Researcher: The target is an archaeal homolog of protein translation factor SUI1: MFDVKLPGEFLEIEKELEKAEEKIKVRIEKRKWGRVVTIIEGIQSDPKKVASYLKSRLGCGGSVKEGYILLQGDHRKRIKKLLADCGYREEQIEVF

The starting antibody Fv is: VH: EVQLVESGGGLVKPGGSLKLSCTASGFTFSSYGMSWVRQTPEKRLEWVAFILHNSSEIYYPDTVKGRFTISRDNAENTLYLQMSSLKSEDTAIYYCARFDIDSLDYWGLGTTLTVSS VL: DIQMTQSPSSLSASLGGRVTITCKASQDVDNFLAWYQHKPGKGPRLLIHYADKLQPGIPSRFSGSGSGRDYSFSISNLEPEDVATYYCLQTEDDMSFGAGTKLELK

Backbone model:
């Protein structure tokens, strides 16, 4: 029955509510040799998918680490818009 | 064509000093970080020094800190390595190399330093 | 310091064959890893940078892969000019090289 497992629609709503509560912090770090990286913390809902999208749109290297996404370069100018493409609201995102 | 030409190698006694030079051409020297890397007699490659394009960042491994000084003259397209308190372990072929983003992309042919009593 | 363990130290292979060389880092180097070819009397030649990016002008029979601490480099369709010593380099922190792999043809 449609409600016997309650589960498809209810689970999807629960995932959306959990995603909406994520607090995303974006900062840069200086690395040796004059390199700069962008660090994105707080994405728990499928960070590999988010990282893949960001790398593709920004044309940069990067990786998913435990607890954060790392991108080569300084991407603070475009990151809010691209995270919005991934379903995050601007108020969820703090860029330092 | 990117070219890096090292010079100044030779035979030096332990405790001595020597200054290496590297002349760059075929690219905008002042836009790139530069490094010295040496190859030991055992064929190991060892990083020796790094200098950012504007000299604002300079790095050394512990093995040479306090004994070696990297510098550059962007007006003369020249990189330098001043070496002092030389040890037998410093015997190597010394390469000048250009740093680009994540790697050393062009190298010279090297100049040989021999430290021997 | 990040230690780079390169294997094997030497290998011998036939023309047209394939070889694979590995480097293992003592800690995560975030794909800041390069592969070099070095022949006597010349400076090292950059082949691969950022783990898997082919340097312009390098034939596509050279390739790199890996992430984290574990990296591999392969040469396919071996040619006589591939006789050389190959090194990996990490640039995540203080630069360090693998010990090298001497490639010879049978």

How does it sit?

Modeller: The structures and binding effects discussed here all come from computation, not experiment. Numbering runs sequentially along each chain. HC and LC mark heavy and light chain residues, and unmarked residues are the target's.

The target's loop residue W33 packs against HC W47, F50, Y59 and F99, and LC M95. Acidic LC residues form salt bridges around it: D28 with K65, D30 with R31 and K65, E92 with R35, and both D93 and D94 with K32. LC F32 rests on R35 and Q72, and LC Y50 on G61 and Q72. This design is our first reference.

Researcher: Take HC F to L at position 50 with LC F to K at position 32. Stronger or weaker than the reference?

Modeller: Far weaker, by prediction, with no reliable pose. Leucine offers W33 less surface than the ring does, and lysine puts positive charge beside R35. Either could be responsible.

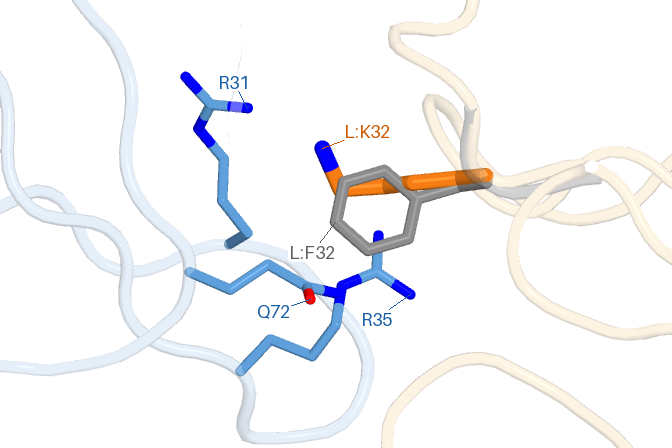
LC F to K at position 32, overlaid on the earlier pose near R31, R35 and Q72, with the old side chain gray, the new orange and target residues blue. Each close-up shows one of several predicted models, with close polar atoms joined by dashes; the text follows the consensus of the predictions, so the two can differ.

Researcher: Does affinity rise or fall with HC F to R at position 50 and LC Y to R at position 50?

Modeller: It is predicted to fall sharply, and the placement is uncertain. The rings against W33 and against G61 and Q72 both become cations, plausibly a poor match for this basic surface.

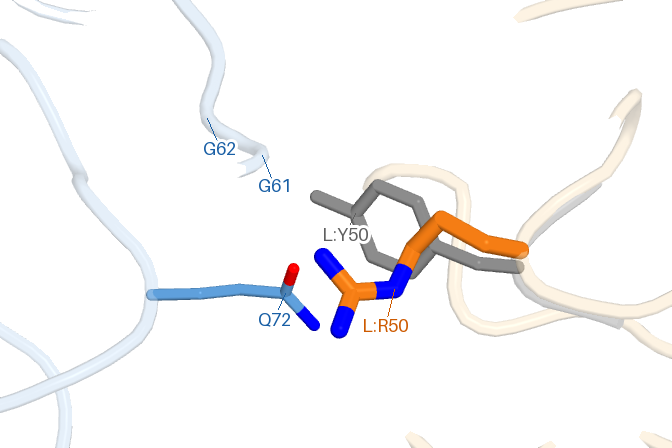
LC Y to R at position 50, overlaid on the earlier pose near G61, G62 and Q72.

Researcher: Rate HC F to K at position 50 with HC F to V at position 99.

Modeller: Most likely strongly negative for predicted affinity. No dependable pose emerges. Both phenylalanines pack on W33, so a charge and a smaller side chain probably spoil its pocket.

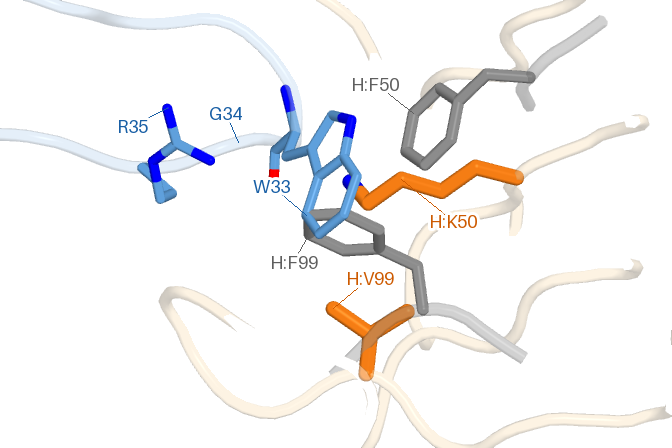
HC F to K at position 50 and F to V at position 99, with W33, G34 and R35.

Researcher: Is binding stronger or weaker with LC D to E at position 30 and LC F to L at position 32?

Modeller: Stronger, as modelled. The longer glutamate keeps the K65 salt bridge and gives up R31 for a hydrogen bond to S63. Leucine still packs on R35, though not Q72. LC T91 loses a hydrogen bond to R35 and LC E92 its salt bridge, so the contacts don't readily explain the gain. This becomes the reference.

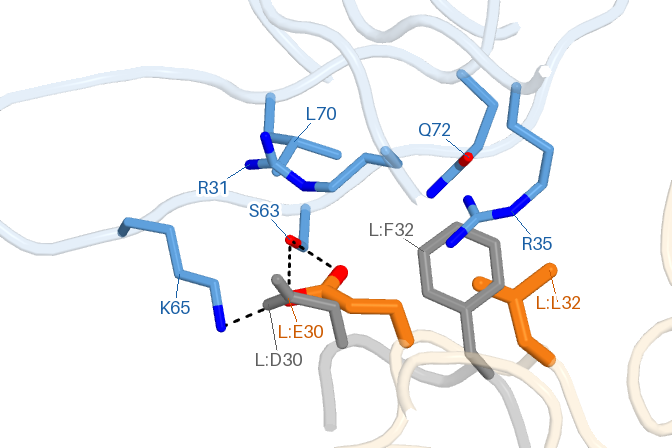
LC D to E at position 30 and F to L at position 32, with R31, R35, S63, K65 and Q72.

Researcher: Do we gain or lose with HC Y to I at position 59 and LC D to Y at position 94?

Modeller: We lose a great deal of predicted affinity, and the pose is unresolved. The HC tyrosine covers K32 and W33, while the LC aspartate pairs with K32, so disturbing that lysine's two partners may be the cause.

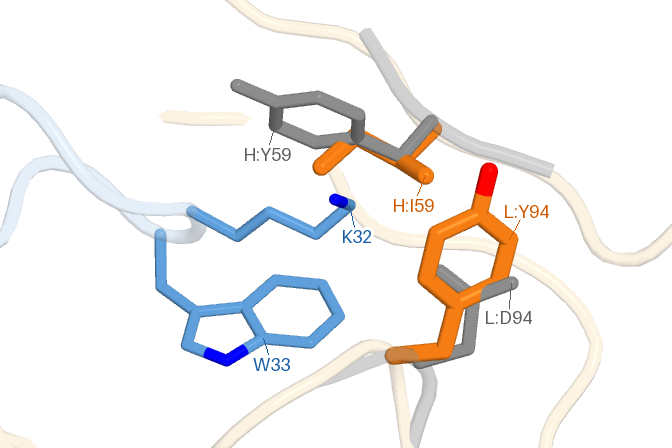
HC Y to I at position 59 and LC D to Y at position 94, with K32 and W33.

Researcher: How do you rate LC E to P at position 92 with LC D to K at position 94?

Modeller: Probably very negative: the prediction finds no convincing pose. Proline could distort a backbone that hydrogen-bonds to R35, and lysine turns an attraction to K32 into likely repulsion.

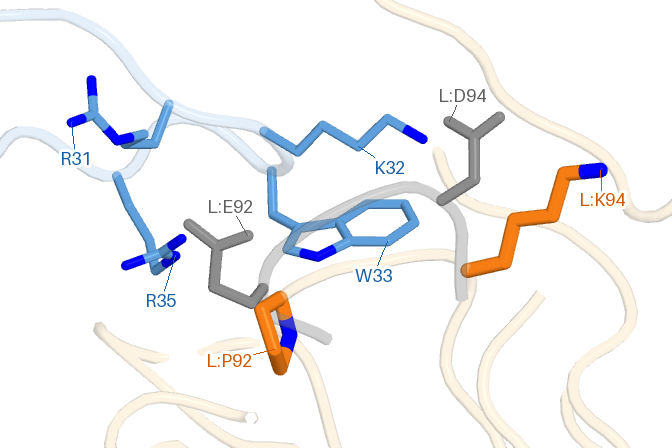
LC E to P at position 92 and D to K at position 94, with R31, K32, W33 and R35.

Researcher: Stronger or weaker with LC E to L at position 30 and LC E to M at position 92?

Modeller: The prediction is weaker. Leucine packs on G62 and L70 but cannot bond to S63 or K65, and LC D28 loses its K65 bridge too. Methionine only grazes W33 and R35. New contacts elsewhere apparently don't compensate.

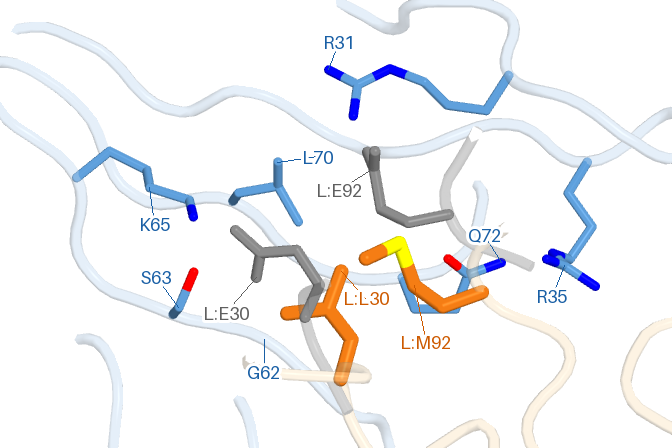
LC E to L at position 30 and E to M at position 92, with R35, G62, S63, K65 and L70.

Researcher: What happens to affinity with HC Y to L at position 59 and LC N to D at position 31?

Modeller: It is predicted to rise. Leucine keeps the packing on K32 and W33, and HC E57 picks up backbone bonds to W33 and G34. Where asparagine has no stable contact, aspartate bridges to helix residue K55, packs on G61 and hydrogen-bonds to the G62 backbone. That charge pair is a plausible contributor. Both edits enter the reference.

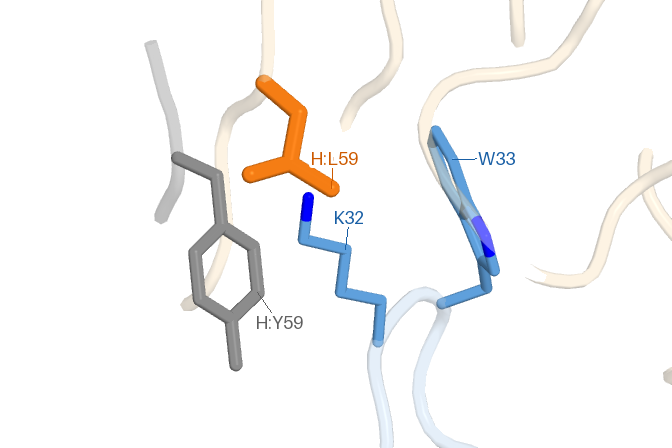
HC Y to L at position 59, with K32 and W33.

Researcher: Positive, negative or null for HC F to Y at position 50 with LC D to P at position 31?

Modeller: Most likely negative for computed affinity. Tyrosine keeps the W33 packing and adds a hydrogen bond to its backbone. Proline lies against G61 and G62 but forfeits the K55 bridge and G62 bond, which may outweigh that addition.

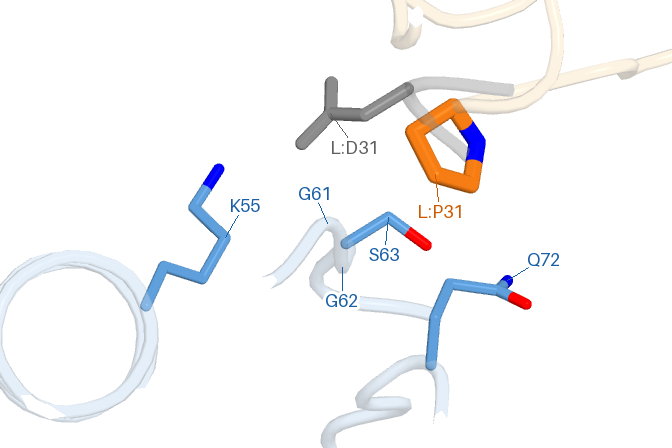
LC D to P at position 31, with K55, G61 and G62.

Researcher: Is the design with LC L to Y at position 32 and LC Y to F at position 50 stronger or weaker?

Modeller: Much weaker, in the model. Tyrosine packs on R35 and Q72 just as leucine now does, and phenylalanine keeps Q72 and adds G61. However, LC D28 and E30 lose contacts with S63 and G62. Extra bulk may shift their loop, though the size of the drop is unexplained.

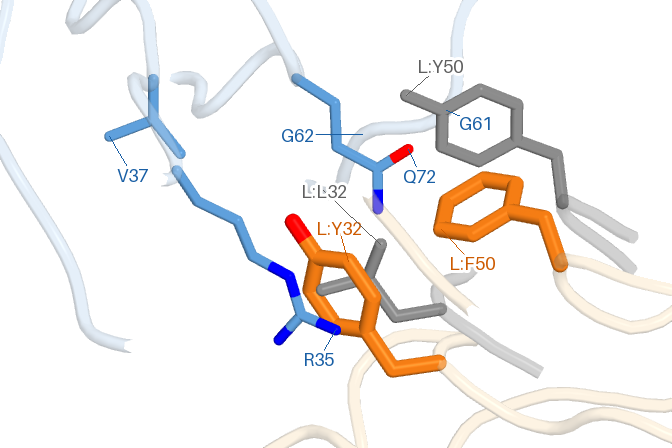
LC L to Y at position 32 and Y to F at position 50, with R35, G61 and Q72.

Researcher: Is affinity gained or lost with HC L to V at position 52 and LC M to L at position 95?

Modeller: Lost, according to the prediction. Both new residues pack on W33, valine more clearly than the leucine it replaces. The cost may be indirect, since HC E57 leaves K32 and LC L32 leaves R35.

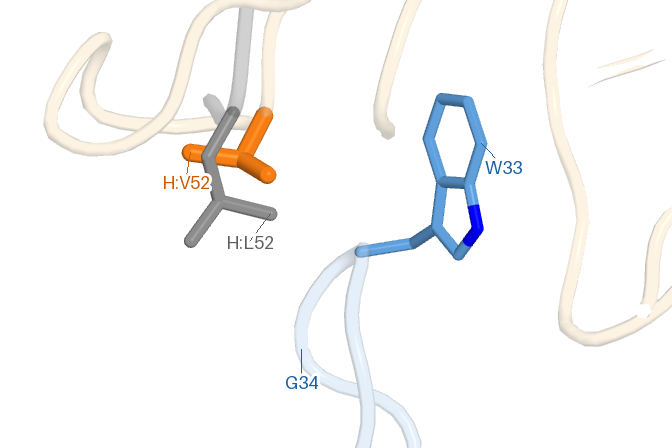
HC L to V at position 52, with W33 and G34.

Researcher: Your rating for LC Y to S at position 50 with LC K to T at position 53?

Modeller: Most likely positive for predicted affinity. Tyrosine's packing on Q72 and lysine's on G59 disappear, and neither replacement makes a lasting contact, so contacts don't explain it. Shedding bulk or positive charge near a basic target might help. This is the new reference.

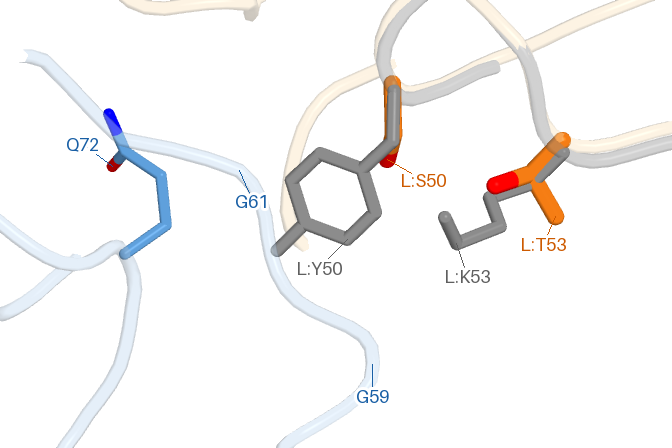
LC Y to S at position 50 and K to T at position 53, with G59, G61 and Q72.

Researcher: Stronger or weaker with HC L to W at position 59 and LC E to L at position 92?

Modeller: Predicted stronger. Tryptophan offers K32 and W33 a broader surface, and leucine preserves the bond to R35, which uses the binder's backbone. HC E57 loses its contacts, but HC L52 now packs on W33, and HC F99 and LC L32 on R35, suggesting a snugger fit. The reference takes both edits.

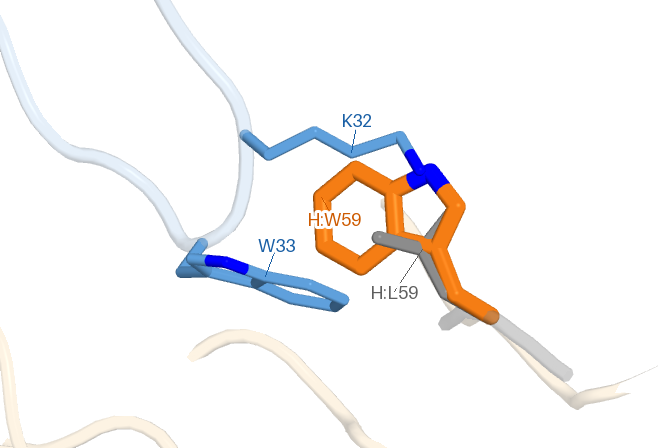
HC L to W at position 59, with K32 and W33.

Researcher: Gain or loss for HC L to V at position 52 with HC F to L at position 99?

Modeller: A computed loss. Both smaller side chains only brush W33, and R35 loses its packing against HC position 99 and LC L32. The pocket seems underfilled.

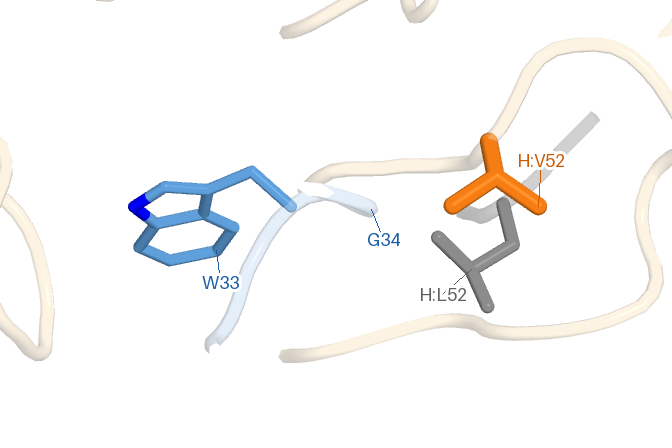
HC L to V at position 52, with W33 and G34.

Researcher: Rate HC F to N at position 99 with LC D to A at position 93.

Modeller: Very negative for modelled affinity, most likely. The small, polar asparagine holds neither W33 nor R35, and HC L52 slips off W33. At LC position 93, a backbone bond moves from K32 to W33. Losing the ring is a plausible cause, though losing the charge may matter too.

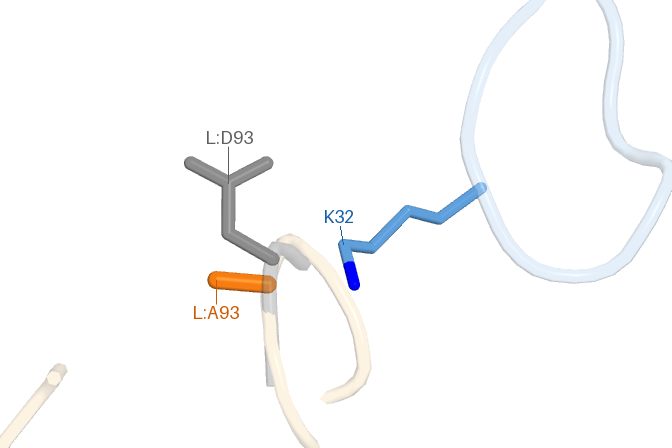
LC D to A at position 93, with K32.

Researcher: Does LC D to S at position 28 with LC T to L at position 53 bind more strongly or weakly?

Modeller: Far more weakly, as predicted. Serine drops the S63 hydrogen bond and K65 salt bridge. Leucine packs on G59 and C60, where threonine hardly reaches G59, but that apparently cannot offset the loss.

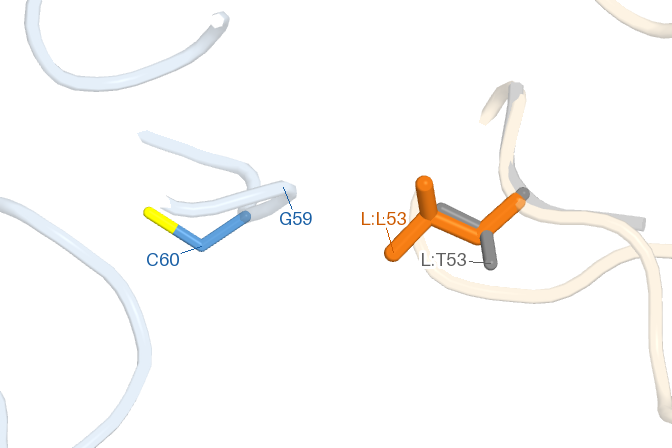
LC T to L at position 53, with G59 and C60.

Researcher: Do HC W to Y at position 59 and LC D to N at position 31 add or cost affinity?

Modeller: They cost a lot of predicted affinity. Asparagine keeps the G61 and G62 contacts but reduces the K55 salt bridge to a hydrogen bond. Tyrosine still covers K32 and W33, yet HC L52 leaves W33 and HC F99 leaves R35. Both charge and packing may contribute.

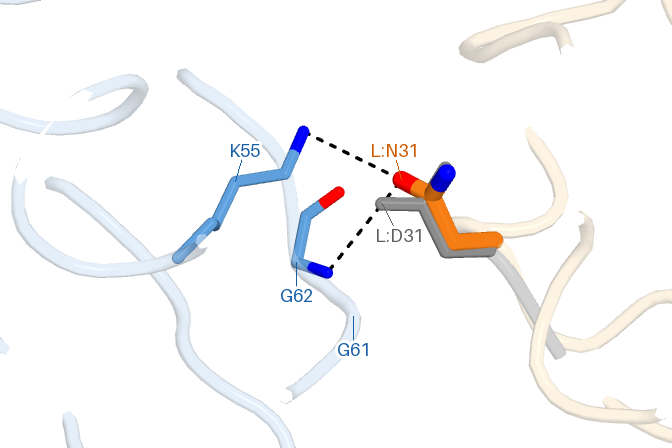
LC D to N at position 31, with K55, G61 and G62.

Researcher: Which design comes out best, and what does this target want?

Modeller: The best carries HC W59 and LC E30, D31, L32, S50, T53 and L92. It is predicted to bind far better than the start, with a confidently modelled interface: VH: EVQLVESGGGLVKPGGSLKLSCTASGFTFSSYGMSWVRQTPEKRLEWVAFILHNSSEIWYPDTVKGRFTISRDNAENTLYLQMSSLKSEDTAIYYCARFDIDSLDYWGLGTTLTVSS VL: DIQMTQSPSSLSASLGGRVTITCKASQDVEDLLAWYQHKPGKGPRLLIHSADTLQPGIPSRFSGSGSGRDYSFSISNLEPEDVATYYCLQTLDDMSFGAGTKLELK

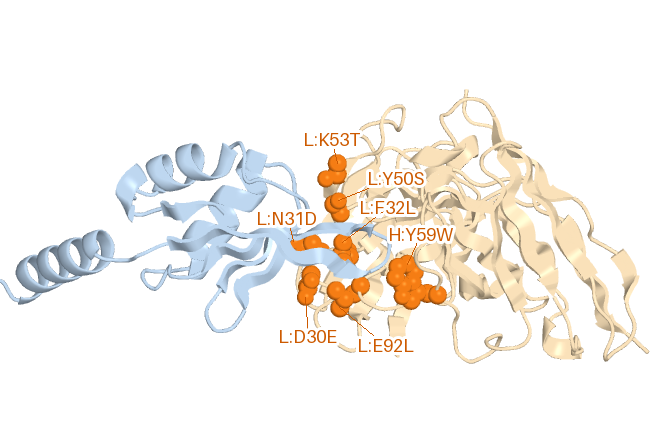
The final complex, with the target pale blue, the binder pale orange and side chains that differ from the start as orange spheres.

Because the edits come in pairs, individual roles are inferences. The predictions favor enclosing W33 in large hydrophobic side chains: HC W47, F50, L52, W59 and F99, plus LC M95. They also favor acids at LC positions 28 and 30 for K65, and at 31 for K55. Leucine at LC position 32 suits R35 and Q72, and small polar residues suit LC positions 50 and 53. LC positions 91 to 93 bond through their backbone to W33, R35 and K32, and every favored design retains LC D93 and D94. The predictions argue against adding positive charge, shrinking the rings around W33, neutralizing the acids facing K55 and K65, or putting proline in these LC loops.